User: The target is an RNA-binding protein from Pseudomonas: MRKLILHLKGEYFDEIKAGRKPKEYRLVTPYWEKRLVGRTYDGIELARGYPKRGDVENRLTLPWLGYQRETILHRHFGPHPVEVFAISVAIEPEPESSEVIGTASTVR

The starting binder is a nanobody, numbered sequentially along its chain: DVQLVESGGGVVQPGGSLRLSCVASGYTSSIYSIGWYRQAPGKEREKVAHIESDGIMVYADSAKGRFTISRDESKNTVYLQMNSLRPEDTAAYYCRAVIQITYRQYWGQGTLVTVSS

The predicted pose of the binder on its target:
């Protein structure tokens, strides 16, 4: 069994666990390319900091649903856009195919 | 429920600029991301840019360097500044919001942008 393990700051871990953050970002670097490109995992484990072995409250195991490559801008990463891997960490499957009121049912 | 109303579309010459606005109302505190998609005639709807609740801005390749997304939280408004417009940017532009937890999507009615001589 091969899991991708991500260590997160507490606030980001808490947002994911609450379902408010469905993506986790990593810069496109040689390190992350080696870990993600062409790789398959059986799951992803998120850790709140570096919890001790057996600390289940500060760990979250999710299915491996892959990643997408994105260009993002945030002042936390500096004044210029950066390339990232956007790793799927949604707690529940997104209803991407749901027909939301006001969807483009009338768009031609 | 979230309601989205776009404005700012119109006709502009190549090289021109437009600023689109999307005003959100309803349960806007539940929005985790809001942004812009576009659909040209005969093509699939595609992402242009969006901004997440933590301020991360995501751009499609077609938008990088020419378009800027921004947000005025006091007005619950998201803007798309479009510069150096090309005929290929002609499309209906839609505002889209995704809410937290359920990830339900809400769409505006769209605003038309036409870039032609």
């Amino acid at each position: 069994m091969r899991k991708l393990i991500l260590h997160l700051k507490g606030e980001y871990f808490d947002e994911i666990k609450a379902g408010r953050k469905p993506k986790e970002y990593r810069l496109v670097t040689p390190y992350w390319e080696k870990r993600l490109v062409g790789r398959t995992y059986d799951g992803i484990e998120l850790a709140r900091g570096y919890p001790k072995r057996g600390d289940v409250e500060n760990r979250l195991t999710l299915p491996w649903l892959g990643y997408q490559r994105e260009t993002i801008l945030h002042r936390h990463f500096g004044p210029h856009p950066v390339e990232v891997f956007a790793i799927s960490v949604a707690i529940e499957p997104e209803p991407e195919s749901s027909e939301v009121i006001g969807t483009a049912s009338t768009v031609r | 429920d979230v309601q989205l109303v776009e404005s700012g579309g119109g006709v502009v010459q190549p090289g021109g600029s437009l600023r689109l606005s999307c005003v959100a109302s309803g349960y806007t505190s539940s929005i985790y991301s809001i942004g812009w998609y576009r659909q040209a005639p005969g093509k699939e709807r595609e992402k242009v840019a969006h901004i997440e609740s933590d301020g991360i801005m995501v751009y499609a390749d077609s938008a990088k360097g020419r378009f800027t997304i921004s947000r005025d939280e006091s007005k619950n408004t998201v803007y798309l500044q479009m510069n150096s417009l090309r005929p290929e940017d002609t499309a209906a532009y839609y505002c889209r919001a995704v809410i937290q937890i359920t990830y339900r999507q809400y769409w505006g009615q769209g605003t038309l942008v036409t870039v032609s001589s």

Where do they meet?

Reply: The binder's CDR2 pairs backbone to backbone with the target strand carrying Thr71 and Leu73, while CDR3 lies against the target loop from Gly19 to Pro22. All structures here are computed, so every effect on binding is a prediction, not a measurement. Each mutant is compared with the baseline, the best design so far.

User: Is the Val58Gln, Gln105Tyr mutant predicted to bind more strongly than the start?

Reply: No, more weakly. Binder Val58 rests on target Glu70, and binder Gln105 grazes the target's tail. The mutant finds no reliable binding position, so neither swap can be singled out.

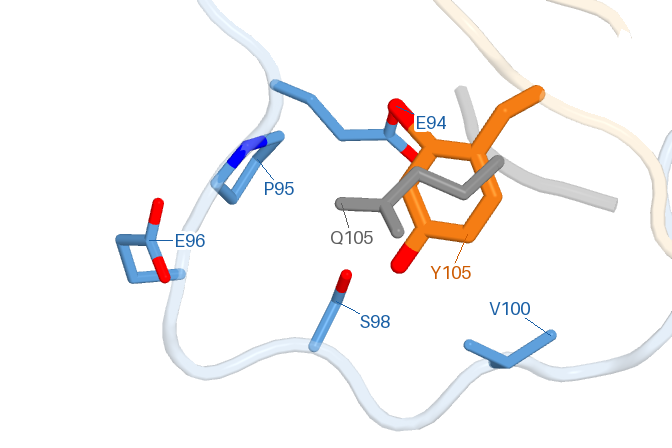
Gln105Tyr near target Pro95, Glu96 and Val100, with the old side chain gray, the new one orange and target residues blue. Here and below, any dashes link polar atoms that lie close in one sampled model; the text goes by what most predictions agree on, which may be fewer bonds.

User: True or false: with Ser53Thr and Tyr59Leu, predicted binding falls below the baseline.

Reply: False; it is far better, and both swaps carry forward. Binder Leu59 keeps the backbone hydrogen bond to target Thr71 and adds packing on target Pro81, plausibly a good nonpolar match. Binder position 53 makes no lasting contact either way, though the swaps are not tested apart.

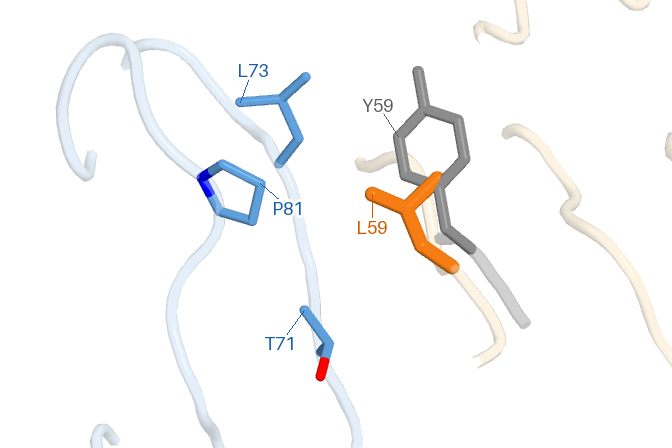
Tyr59Leu beside target Thr71, Leu73 and Pro81.

User: Do Gly55Arg and Tyr103Ile impair modelled binding?

Reply: Yes, severely. Binder Tyr103 hydrogen-bonds to the target's Gly19 backbone and packs on its Pro22 and Ala90, whereas isoleucine only brushes Gly19. Binder Arg55, like the glycine, hardly touches the target. The binder shifts, bringing its Glu52 near the like charge of target Glu70. Either swap may contribute.

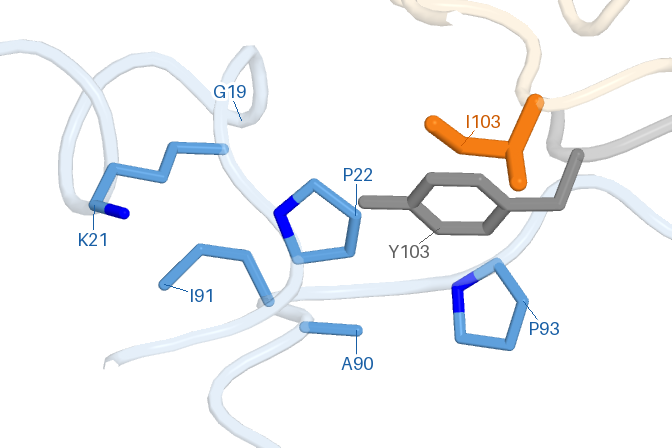
Tyr103Ile with target Gly19, Pro22 and Ala90.

User: If the binder carried Arg104Leu and Gln105Tyr, would predicted binding get stronger?

Reply: No, it would weaken. Binder Leu104 gains packing on target Ile101 where arginine has no steady partner, and position 105 still only skims the tail. These contacts don't explain the loss.

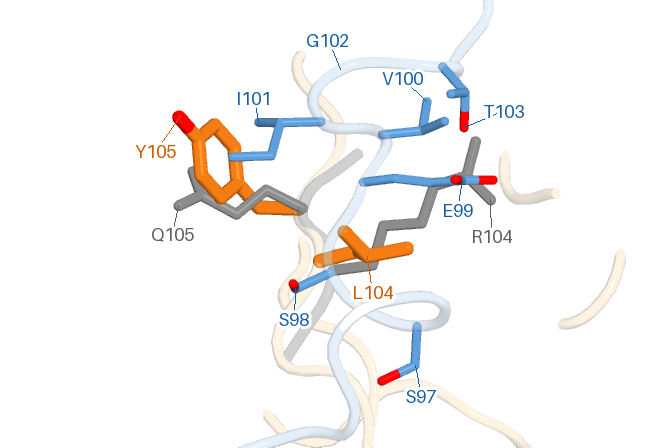
Arg104Leu and Gln105Tyr along target Ser97 to Thr103.

User: Is the Ile56Thr, Thr102Gly mutant a stronger binder in the models?

Reply: No, weaker. Binder Ile56 packs on target Tyr25, Ile72 and His74, and the smaller, polar threonine loses His74. Binder Gly102 adds only a faint touch on target Glu92. The binder shifts, and its Ile101 loses a backbone hydrogen bond to target Gly19. Poorer packing or a looser CDR3 could be responsible.

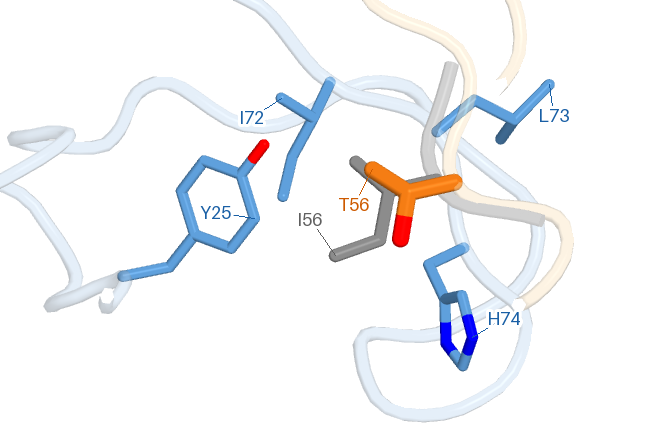
Ile56Thr against target Tyr25, Ile72 and His74.

User: True or false: with Ile56Phe, the binder is predicted to bind less well.

Reply: True, far less well. Isoleucine's packing on target Tyr25, Ile72 and His74 gives way to no dependable docking at all. The larger ring may not fit with this baseline's surrounding residues.

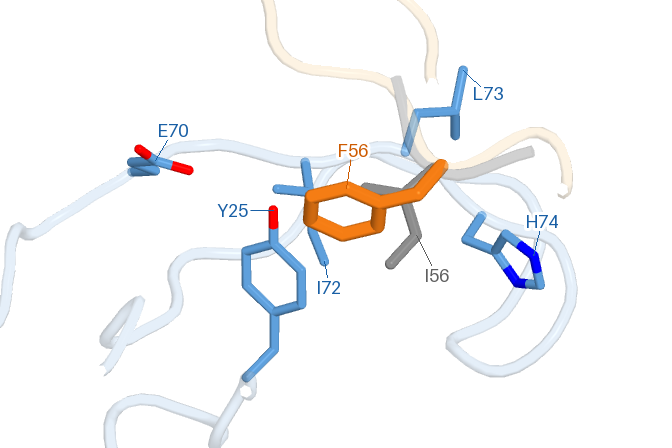
Ile56Phe overlaid on the baseline pose, near target Tyr25, Ile72 and His74.

User: Do Tyr32Gln and Tyr106Leu impair predicted binding?

Reply: No, they improve it, and both join the baseline. Binder Gln32, in CDR1, packs on target Pro22 just as tyrosine does, and binder position 106 only grazes the tail before and after. The contacts show no clear cause.

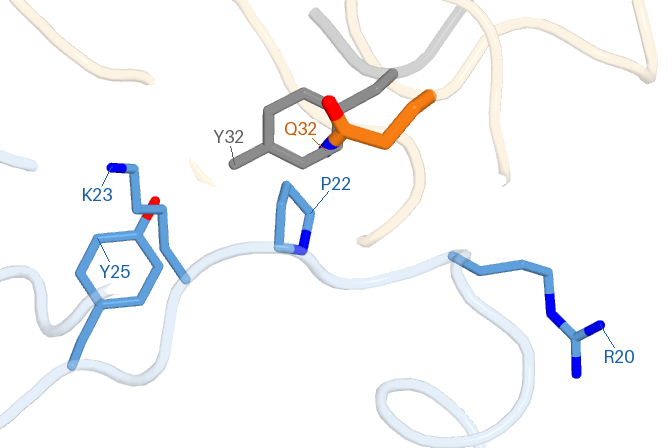
Tyr32Gln beside target Arg20, Pro22 and Lys23.

User: If the binder carried Asp54Leu, would modelled binding get stronger?

Reply: Yes, it would, and the swap is kept. Binder Leu54 retains the backbone hydrogen bond to target His74 and adds packing on target Glu11, Tyr12, Glu15 and Lys21. Binder Thr53 now hydrogen-bonds to that Glu15 and packs on it and Lys21. Removing a negative charge near two glutamates probably helps too. The gain comes despite binder Lys64 losing its hydrogen bond to target Thr71 and salt bridge to target Glu83, and binder Tyr103 its bond to target Gly19.

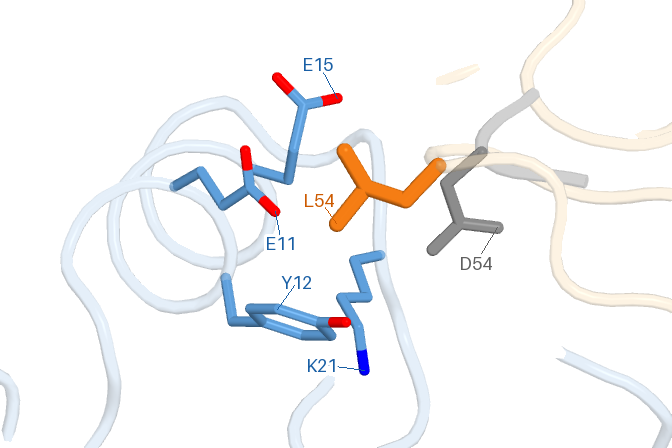
Asp54Leu among target Glu11, Tyr12, Glu15 and Lys21.

User: Is the Leu59Asp, Leu106Ser mutant expected to bind more strongly?

Reply: No, far more weakly. In the baseline, binder Leu59 packs on target Pro81 and binder Leu106 on target Thr106; the mutant has no settled placement. A charge beside the paired strands could be costly, but both leucines go together.

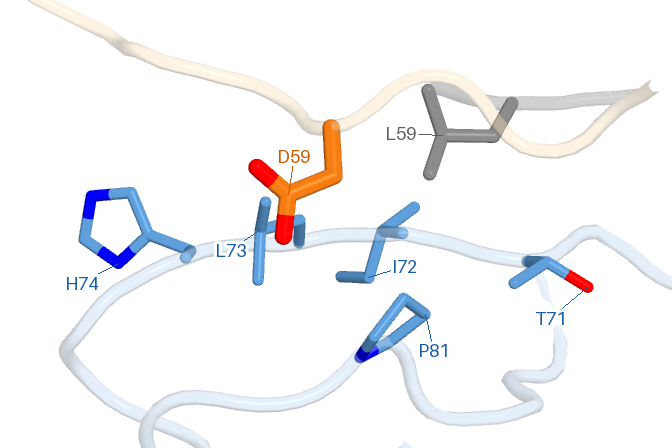
Leu59Asp overlaid on the baseline pose, near target Thr71, Leu73 and Pro81.

User: True or false: with Gln32Tyr, predicted binding no longer matches the baseline.

Reply: True, it is much weaker. Binder Tyr32 adds target Lys21 to glutamine's contacts with Arg20 and Pro22, and binder Tyr103 regains its bond to target Gly19. But binder Thr53 loses its hold on target Glu15 and Lys21, so the ring may crowd it out. This lone swap shows that glutamine matters in this baseline.

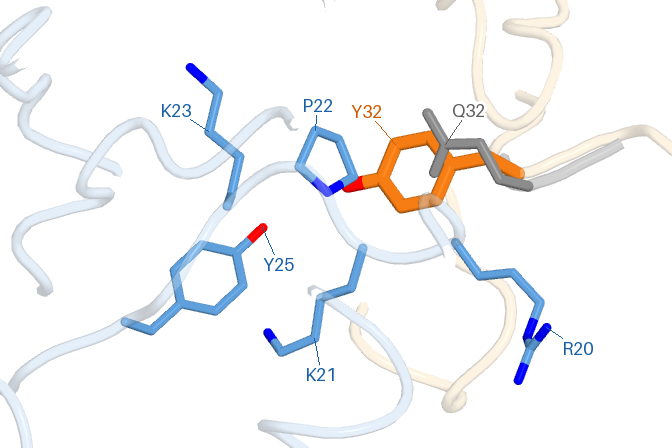
Gln32Tyr beside target Arg20, Lys21 and Pro22.

User: Does Tyr103Phe impair computed binding?

Reply: Yes, greatly. Binder Tyr103 now packs on target Pro22, Ala90, Glu92 and Glu94 and hydrogen-bonds to the target's Ile91 backbone. Phenylalanine merely brushes target Gly19 and Pro93, and the backbone bond from binder Ile101 to Gly19 goes too, as does some packing by binder Thr53 and Leu106. Only a hydroxyl is removed, so it likely anchors the ring and the loop.

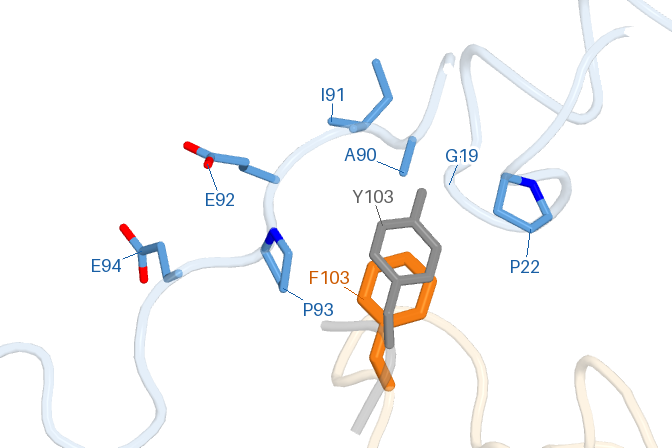
Tyr103Phe with target Pro22, Ala90, Ile91, Glu92 and Glu94.

User: If the binder carried Ile56Phe and Met57Val, would predicted binding get stronger?

Reply: Yes, and this becomes the baseline. Binder Phe56 keeps isoleucine's contacts with target Tyr25, Ile72 and His74 and also reaches Tyr12. Binder Val57 preserves methionine's backbone bond and packing with target Leu73. Since Ile56Phe alone fares badly in an earlier baseline, its fit seems to depend on context, perhaps Val57 or the intervening swaps such as Asp54Leu.

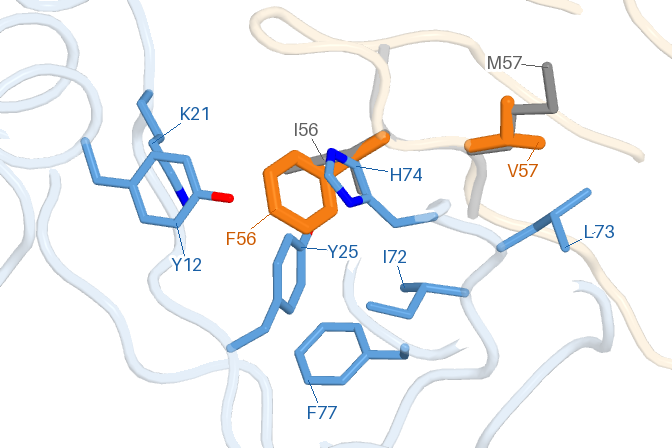
Ile56Phe and Met57Val against target Tyr12, Tyr25, Ile72, Leu73 and His74.

User: Is the Gly55Asn mutant a stronger binder by prediction?

Reply: No, weaker. Either residue scarcely touches target Leu73 and His74, and binder Tyr103 even recovers its bond to target Gly19. Contacts don't account for the drop; the CDR2 turn may need glycine's backbone freedom, which would also fit the Gly55Arg mutant.

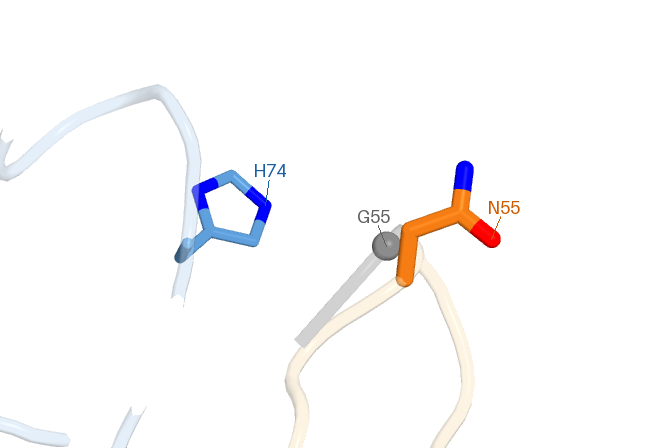
Gly55Asn near target His74.

User: True or false: with Ile101His and Gln105Asn, modelled binding drops.

Reply: True, it drops. Binder His101 loses isoleucine's backbone bond to target Gly19, binder Tyr103 lets go of target Ile91 and Glu94, and binder Glu52 stops packing on target Tyr25. Binder Asn105 gains packing on target Pro95 and a bond to the Glu96 backbone, and binder Gln32 bonds to target Gly19, but these apparently don't compensate.

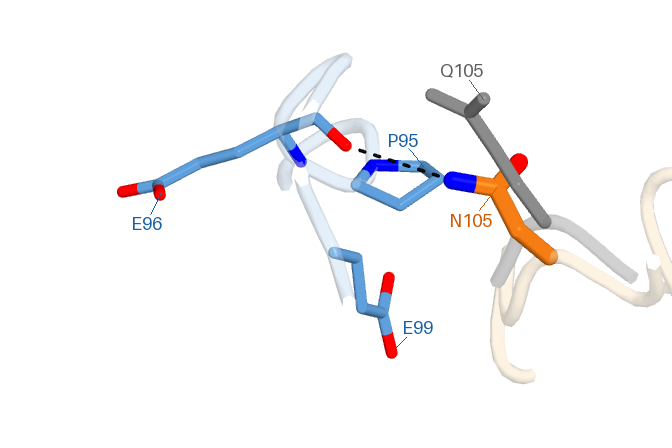
Gln105Asn beside target Pro95, Glu96 and Glu99.

User: Does Leu106Phe impair predicted binding?

Reply: No; it stays about the same, and the baseline keeps leucine. Neither side chain holds a steady target contact here, which may explain the tolerance.

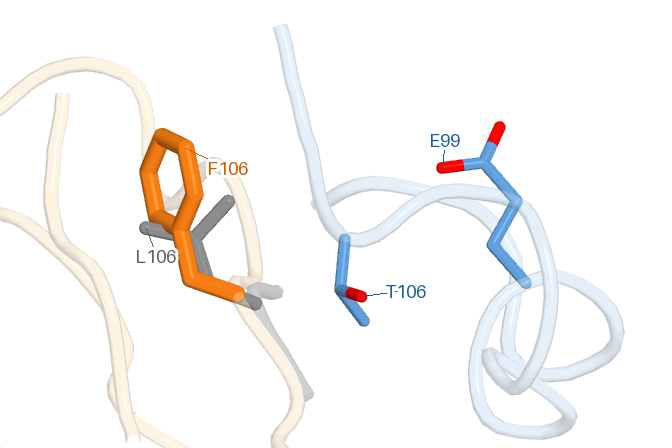
Leu106Phe with target Glu99 and Thr106.

User: If the binder carried Leu54Arg, would computed binding get stronger?

Reply: No, it would weaken sharply. Binder Leu54 packs among target Glu11, Tyr12, Glu15 and Lys21, while the arginine mutant has no convincing bound position. Despite the glutamates, the spot seems to prefer compact nonpolar packing to either charge.

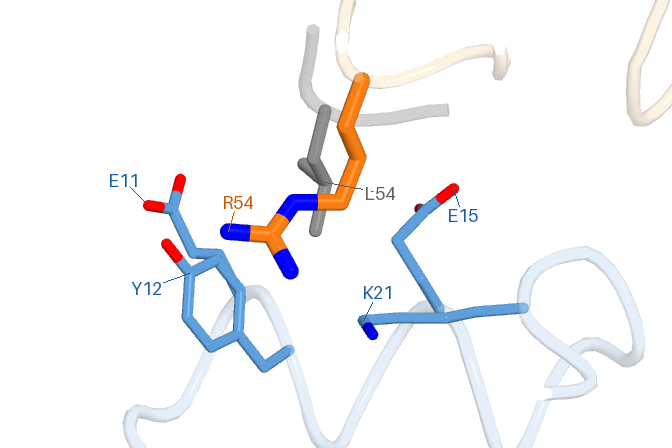
Leu54Arg overlaid on the baseline pose, among target Glu11, Tyr12, Glu15 and Lys21.

User: Which design comes out best?

Reply: The one with Tyr32Gln, Ser53Thr, Asp54Leu, Ile56Phe, Met57Val, Tyr59Leu and Tyr106Leu. It has a confidently modelled interface and is predicted to bind far better than the start: DVQLVESGGGVVQPGGSLRLSCVASGYTSSIQSIGWYRQAPGKEREKVAHIETLGFVVLADSAKGRFTISRDESKNTVYLQMNSLRPEDTAAYYCRAVIQITYRQLWGQGTLVTVSS

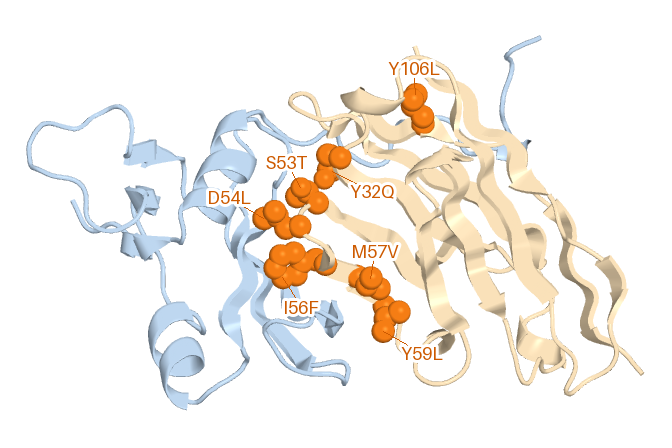
The final complex, with the target pale blue, the binder pale orange and side chains that differ from the start as orange spheres.

User: What does this target want from a binder?

Reply: The predictions favor a CDR2 that pairs its backbone with target Thr71 and Leu73 and presents nonpolar side chains: Leu54 against target Tyr12 and its neighbors, Leu59 on target Pro81, and Phe56 against target Tyr25 and Ile72, though that ring is favored only alongside Val57 and the earlier swaps. Binder Thr53 and Glu52 supply hydrogen bonds to target Glu15 and Tyr25, with Gln32 on target Arg20 and Pro22. In CDR3, the models favor Ile101 bonding to target Gly19, and Tyr103 with its hydroxyl intact.

They disfavor a charge at binder position 54, and possibly 59, a side chain at 55, tyrosine at 32, and added contacts with the target's tail that come at the expense of the CDR3 anchors.